Mutating a nanobody against a MarR family regulator

The target was a MarR family DNA-binding transcriptional regulator from Comamonadaceae, possibly a single domain of it.

Target sequence: MRHATDDEALHLGLALARAHARQQQRLEEHLGLWHGLALSDFLLLRVLAQSPEGRLATLPLAHALSVSPSALVRQLLPLEKTGLLIREAGTVRLRPVGRQLHGEAAQTVGAACAGAWRGVSMTEDIASALRSQLDAVACNAAGPAPRAWQS

Starting nanobody, numbered sequentially along the chain: EVQLVESGGGVVQPGRSLRLSCAASGFILGVSTMHWVRQAPGKGLEWIGYINFKGKVNYNPSLKSLVTISRDDSTNTLYLQMNSLRAEDTAIYYCAKQNGGSPSPIPIRPFLYWGKGTLVTVSS

In silico complex, binder last:
Amino acid sequence: MRHATDDEALHLGLALARAHARQQQRLEEHLGLWHGLALSDFLLLRVLAQSPEGRLATLPLAHALSVSPSALVRQLLPLEKTGLLIREAGTVRLRPVGRQLHGEAAQTVGAACAGAWRGVSMTEDIASALRSQLDAVACNAAGPAPRAWQS
Amino acid sequence: EVQLVESGGGVVQPGRSLRLSCAASGFILGVSTMHWVRQAPGKGLEWIGYINFKGKVNYNPSLKSLVTISRDDSTNTLYLQMNSLRAEDTAIYYCAKQNGGSPSPIPIRPFLYWGKGTLVTVSS
């Protein structure tokens, strides 16, 4: 017979999975509809846009996106081909087309995120506590992953 | 600064075709989702369609057979081709730059930058 906290953890975990799946679907739909952009590509462009001069070395970029270096290369190839970024001797640099696309897509993502909270009572204290707890859950879920995967 | 200037409007006879232009400056037009919208006298705004970064075009179903949206990235210009014009197509036609997507089914409201419009009058 499980403890009440075990039942609570199960229900919270499933609720989180459901909320995440719904939000990810919404973001993919809006990014695809308005910008022709996958969410994963938006996140890559965002990491670059937030980096000095729109530039970041390949390994830090892979770490920021939580993907393997080989998965990152597969993602970068079509983005370079469409002119959003360029690869230069172990670094990736955002091009002007990519910077503008990120800026406009960020408006879309911001509106969709704000819309997800419409009608939800959320004080600053509740939002802060929720962020803190979600960060802790994400850290525990990462677990003792092999260091080689993270490089 | 972002600017949109529509042109190509005027008086045209029913059944004829007309191509409207929207010259953009201050941004890369081909990156943005761009819309055409019209407003007939005494009526609300009617959405015509959009073109996005990938070149995907989506039209108002009631107008789909009558219009074609395209762009020329080298001249930073958006186009609306209208065919078989009718009196009910008389309106001010606007191009608009989208400032992000909305989760709601009101595509007109995310517009940040509008052109001044160009008047099309379909009359005998």

All structures and binding effects described here were computed, and none was measured.

1. The first mutant carried Gln98→His in the nanobody's CDR3, and it ranked higher than the starting design. Histidine lay against target Trp34, as glutamine had, and its flat ring may have been the better partner for the indole. The contacts did not fully explain the gain, since binder Thr33 stopped packing against Trp34, and binder Gly101 and Ser102 lost their backbone hydrogen bonds to target Thr108 and His30. This mutant became the running best.

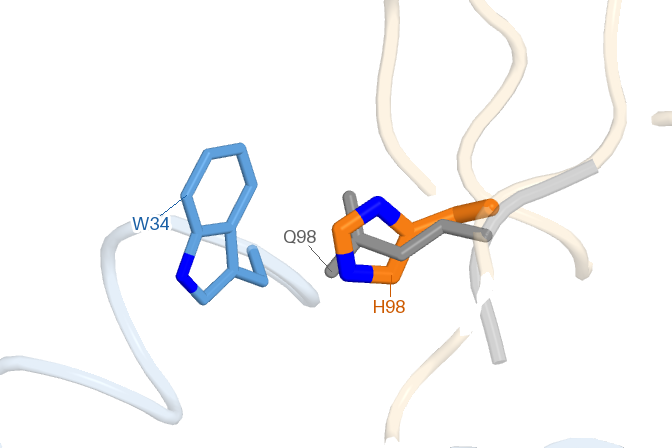
Gln98→His beside target Trp34, with the old side chain in gray, the new one in orange and the target in blue. Here and below, any dashes link polar atoms that lie close in one sampled model; the text goes by what most predictions agree on, which may be fewer bonds.

2. Gly100→Pro, also in CDR3, ranked about level with the running best and was not kept. Glycine had made a backbone-to-backbone hydrogen bond with target Thr108, whereas proline rested against target Glu104 and Gln107. Elsewhere in the binder, Thr33 regained its packing with target Trp34, and Asn52 replaced Tyr50 in bonding to the backbone of target Leu33. The gains and losses seemed to cancel.

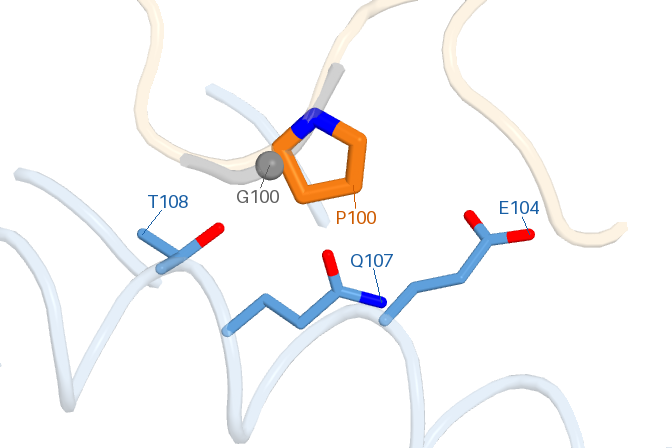
Gly100→Pro with target Glu104, Gln107 and Thr108.

3. Thr33→Ile/Arg109→Glu, in CDR1 and CDR3, made the nanobody far less likely to bind, by the model. The mutant could not be placed reliably on the target. In the running best, Thr33 hydrogen-bonded to the backbone of target Trp34, while Arg109 had no lasting contact. Isoleucine's lack of a hydroxyl offered one explanation, but the charge reversal at binder position 109 could also have mattered. Both mutations were dropped.

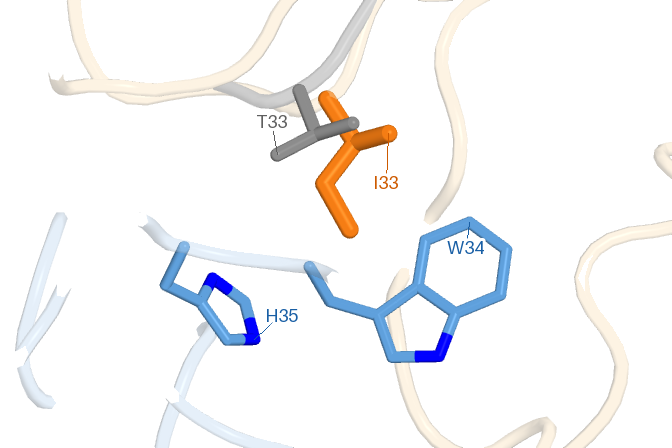
Thr33→Ile near target Trp34 and His35.

4. With Phe53→Arg/Pro103→Lys, in CDR2 and CDR3, the design ranked higher. Phenylalanine had lain against target Thr82, Leu84 and Leu101. Arginine kept the Leu101 contact, packed against target His35 and hydrogen-bonded to the backbone of target His35 and Gly36. Pro103 had only grazed target Trp34, and Lys103 found no stable partner. Binder Thr33 and the binder's own His35 gained contact with Trp34, while binder Tyr50 and Lys54 lost their bonds to the target backbone. Arginine looked the likelier contributor, though this pair could not establish that. Both mutations entered the running best.

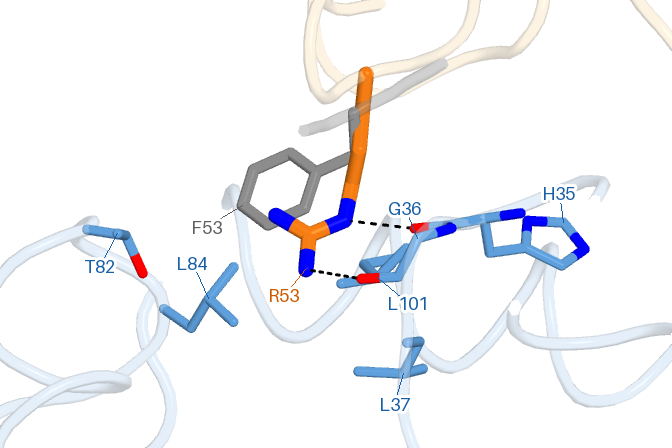
Phe53→Arg among target His35, Gly36, Thr82, Leu84 and Leu101.

5. Gly100→Tyr in CDR3 ranked far higher than the running best. Glycine had by now only skimmed target Gln107, Thr108 and Ala111. Tyrosine packed against target Trp34, His35, Glu104 and Gln107 and hydrogen-bonded to Glu104, so it probably helped by bridging two helical stretches of the target. Binder Asn52 also gained a bond to the backbone of target Leu33, although binder His35 left Trp34 and binder Arg53 stopped packing against target His35. Tyr100 was carried forward.

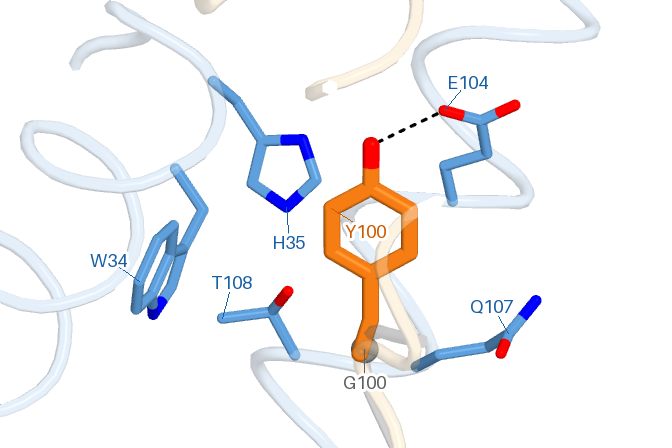
Gly100→Tyr with target Trp34, His35, Glu104, Gln107 and Thr108.

6. Arg53→Trp in CDR2 left the design far less likely to bind, by the model. Tryptophan packed against target His35, Thr82, Leu84 and Leu101 and kept a hydrogen bond to the His35 backbone, and binder Tyr50 gained contact with target Leu33. However, arginine's bond to the backbone of target Gly36 was gone, along with its charge and flexibility. Broader packing apparently could not make up for these, and Arg53 stayed.

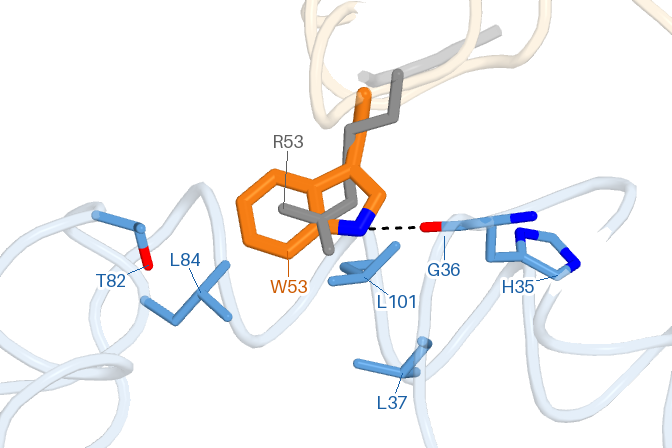
Arg53→Trp among target His35, Gly36, Thr82, Leu84 and Leu101.

7. The CDR2 double mutant Asn52→Phe/Arg53→Leu ranked lower and was set aside. Phe52 lay against target His35 and Gly36, and Leu53 against target Thr82 and Leu101, but neither side chain could replace the hydrogen bonds to the backbone of target Leu33, His35 and Gly36. Binder Tyr50 picked up a bond to Leu33, while binder Thr33 and Tyr100 lost their packing with target Trp34, and binder Lys54 with Gly36. This stretch of target backbone seemed to prefer polar partners, though the effects of the two mutations could not be separated.

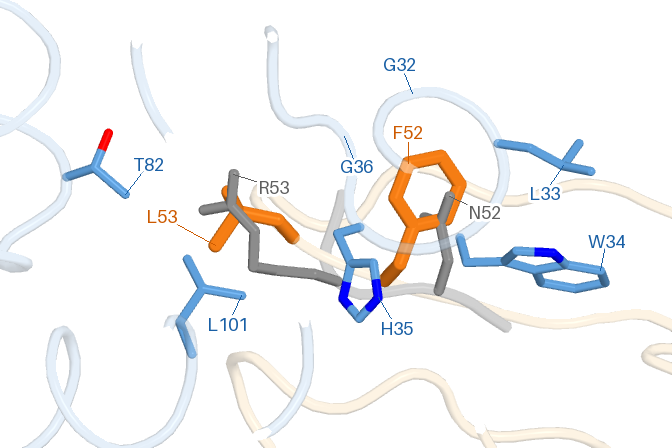
Asn52→Phe/Arg53→Leu with target Leu33, His35, Gly36, Thr82 and Leu101.

8. Tyr100→Pro in CDR3 ranked lower than the running best. Proline still met target Glu104 and Gln107, but it did not reach target Trp34 or His35 and made no hydrogen bond to Glu104. Binder Arg53 gained packing with His35, and binder Asn52 lost its bond to target Leu33. The small ring appeared to do only part of tyrosine's job, and Tyr100 was retained.

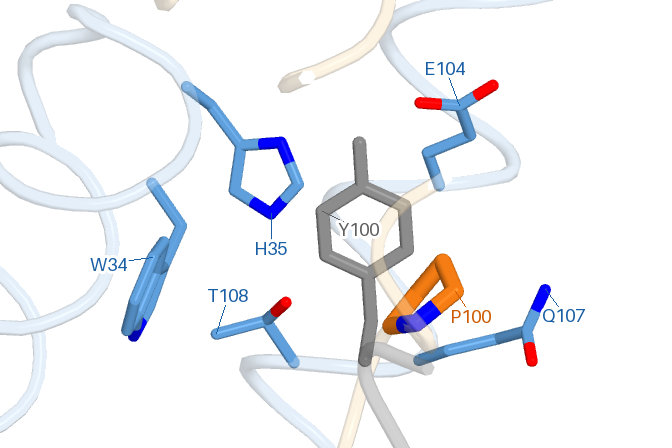
Tyr100→Pro beside target Trp34, His35, Glu104 and Gln107.

9. After Val31→Trp in CDR1, the nanobody was far less likely to bind, by the model. Valine had nestled against target Val97, Gln100 and Leu101, all on a helix. No trustworthy bound structure emerged for the mutant, so its contacts were unknown. A plausible reading was that the indole was too large for a space that suited a small branched side chain. Val31 remained.

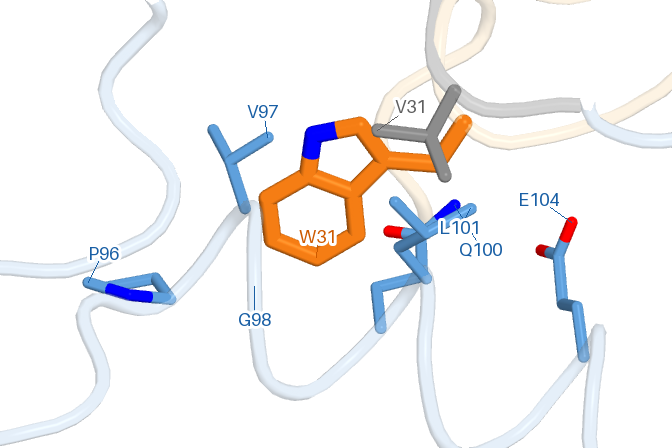
Val31→Trp, superimposed on the earlier design's pose, near target Val97, Gln100 and Leu101.

10. Ile28→Thr in CDR1 left the ranking essentially unchanged. Threonine kept the packing against target Val97 and the hydrogen bond from its own backbone to target Gln100, giving up only isoleucine's packing against that glutamine. The lost contact seemed to matter little, and a bond made by the backbone can survive a change of side chain. The running best kept Ile28.

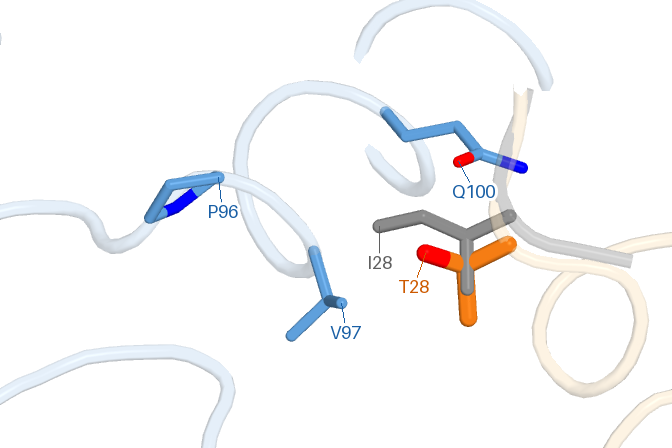
Ile28→Thr with target Pro96, Val97 and Gln100.

11. The CDR3 mutant Gly101→Ala was about as likely to bind as the running best, by the model. Like glycine, alanine only brushed target Gln107 and Ala111. The added methyl group apparently found room at the edge of the interface without gaining anything useful, and it was not adopted.

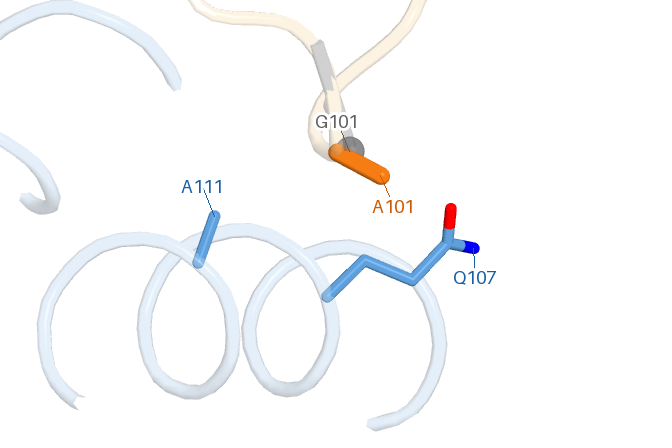
Gly101→Ala near target Gln107 and Ala111.

12. Tyr100→Asn in CDR3 ranked far lower and was discarded. Asparagine made only glancing contact with target Gln107, Thr108 and Ala111, giving up tyrosine's packing and its hydrogen bond to target Glu104. As with proline, binder Arg53 gained packing with target His35 and binder Asn52 lost its bond to target Leu33. Proline had at least stayed against Glu104 and Gln107, which may explain its smaller drop. A polar group alone did not replace the aromatic side chain.

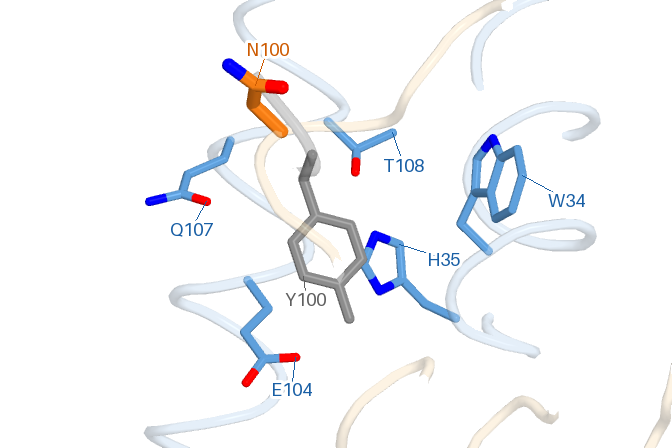
Tyr100→Asn with target Trp34, His35, Glu104, Gln107 and Thr108.

13. Combining Ser32→Gly/Asn52→Leu, in CDR1 and CDR2, gave a design far less likely to bind, by the model. Its position on the target could not be predicted with confidence. Ser32 had hydrogen-bonded to target Gln100 and Glu104, and Asn52 to the backbone of target Leu33. Neither replacement had a polar side chain, so either or both could have been responsible. The running best stood.

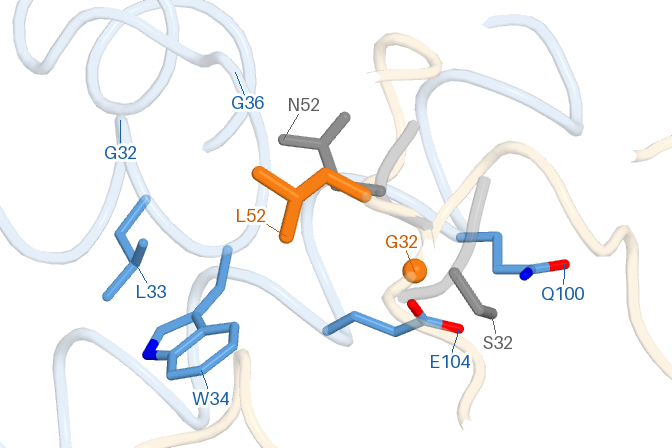
Ser32→Gly/Asn52→Leu, superimposed on the earlier design's pose, with target Leu33, Gln100 and Glu104.

14. The single CDR1 mutation Ser32→Ala ranked far lower. Alanine remained loosely beside target Gln100 and Glu104 but lost the hydrogen bonds to them, and no other contact changed. Because the two residues differ only by a hydroxyl, this was good evidence that the group mattered. Its loss might also have been enough to account for the preceding mutant's fall. Ser32 was kept.

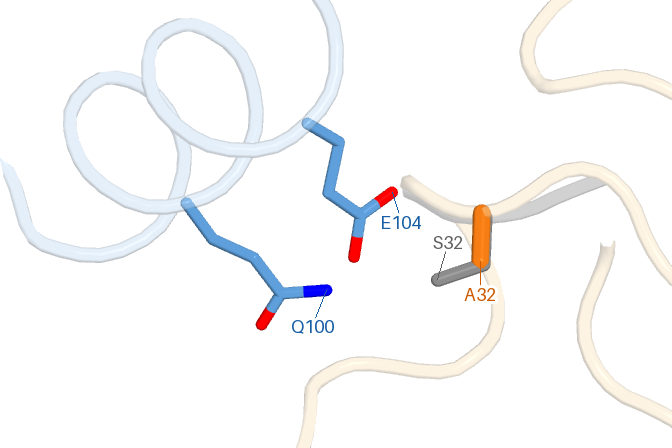
Ser32→Ala beside target Gln100 and Glu104.

15. Thr33→Gly/Ile106→His, in CDR1 and CDR3, ranked far lower and was not carried forward. Glycine lost threonine's packing and hydrogen bond with target Trp34, while binder position 106 had no persistent contact before or after. Binder Tyr50 gained a bond to the Trp34 backbone and binder Arg53 packed against target His35, but binder Asn52 let go of target Leu33. As in the third mutant, suspicion fell on the loss of Thr33, although it was never changed alone.

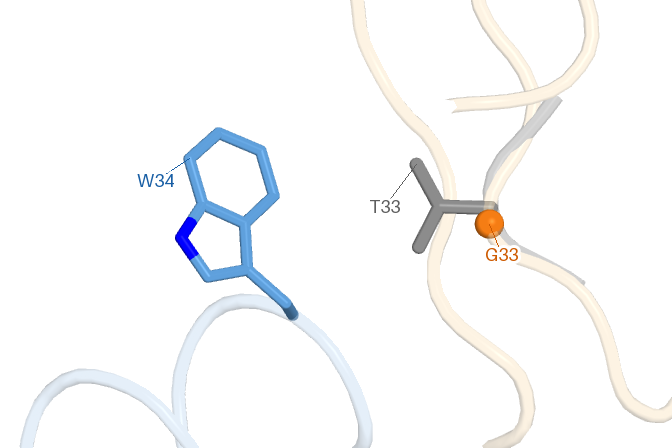
Thr33→Gly next to target Trp34.

16. With Asn52→Gln/Gly101→Val, in CDR2 and CDR3, the design ranked about the same. Glutamine preserved the hydrogen bond to the backbone of target Leu33 and also reached that of target Gly32. Valine, like glycine, scarcely met target Gln107 and Ala111. The longer amide seemed an adequate substitute, but the added bond came with no net gain, and neither mutation was kept.

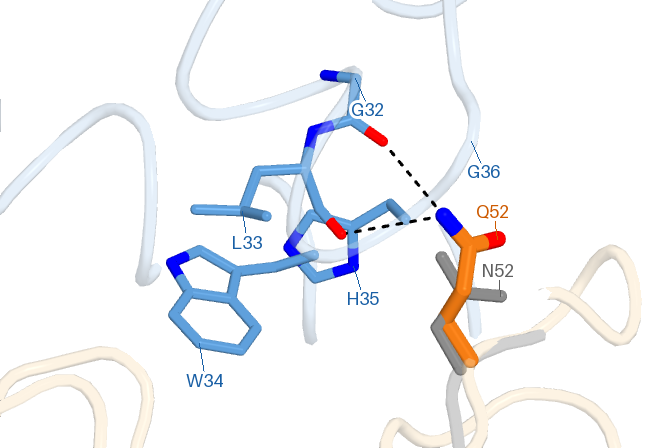
Asn52→Gln along target Gly32, Leu33, Trp34, His35 and Gly36.

17. Arg53→His in CDR2 made the nanobody less likely to bind, by the model. Histidine packed against target His35 and Leu101 but lost the hydrogen bonds to the backbone of target His35 and Gly36. Of the residues tried here, only arginine bonded to Gly36, which suggested that its long reach and hydrogen-donating tip suited this spot. Arg53 stayed in place.

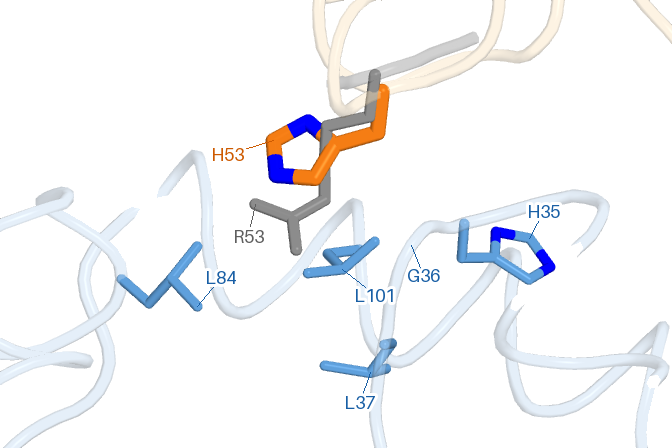
Arg53→His with target His35, Gly36, Leu84 and Leu101.

The best design overall was the fifth mutant, which carried Phe53→Arg/Gln98→His/Gly100→Tyr/Pro103→Lys. It ranked far higher than the starting nanobody, and its interface was predicted with confidence.

Final sequence: EVQLVESGGGVVQPGRSLRLSCAASGFILGVSTMHWVRQAPGKGLEWIGYINRKGKVNYNPSLKSLVTISRDDSTNTLYLQMNSLRAEDTAIYYCAKHNYGSKSPIPIRPFLYWGKGTLVTVSS

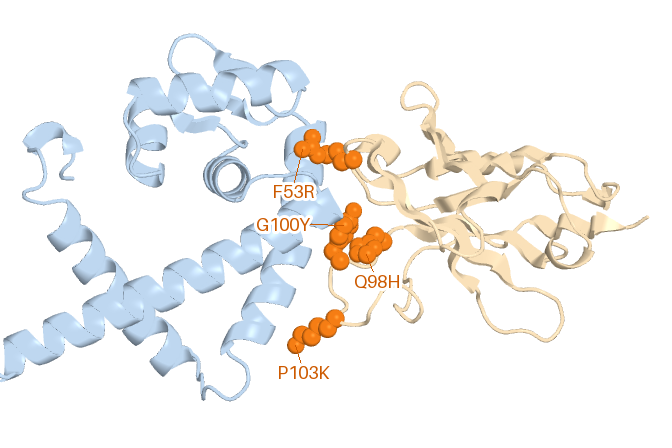
The whole final complex, with the target in pale blue, the binder in pale orange and the side chains that differ from the start as orange spheres.

The predictions favored a binder that engaged both the target segment from Leu33 to Gly36 and the helical face from Val97 to Gln107. In CDR3, they favored tyrosine at position 100, large enough to span the two and able to hydrogen-bond to target Glu104, and histidine at 98 against target Trp34. In CDR2, they favored polar partners for the target backbone: arginine at 53 and an amide, asparagine or glutamine, at 52. In CDR1, they favored a compact hydrophobic residue at 31, the serine hydroxyl at 32 and probably threonine at 33. Binder Lys97 formed a salt bridge with target Glu104, and binder Tyr50 and Lys54 lay against target Trp34 and Gly36, but these binder residues were never varied.

Binder positions 28 and 101 tolerated the modest changes tried, and any contribution from Lys103 remained unresolved. The predictions argued against tryptophan's bulk at 31, removing the hydroxyl at 32, shortening the side chain at 100, and trading CDR2's hydrogen bonds to the target backbone for aromatic or hydrophobic packing.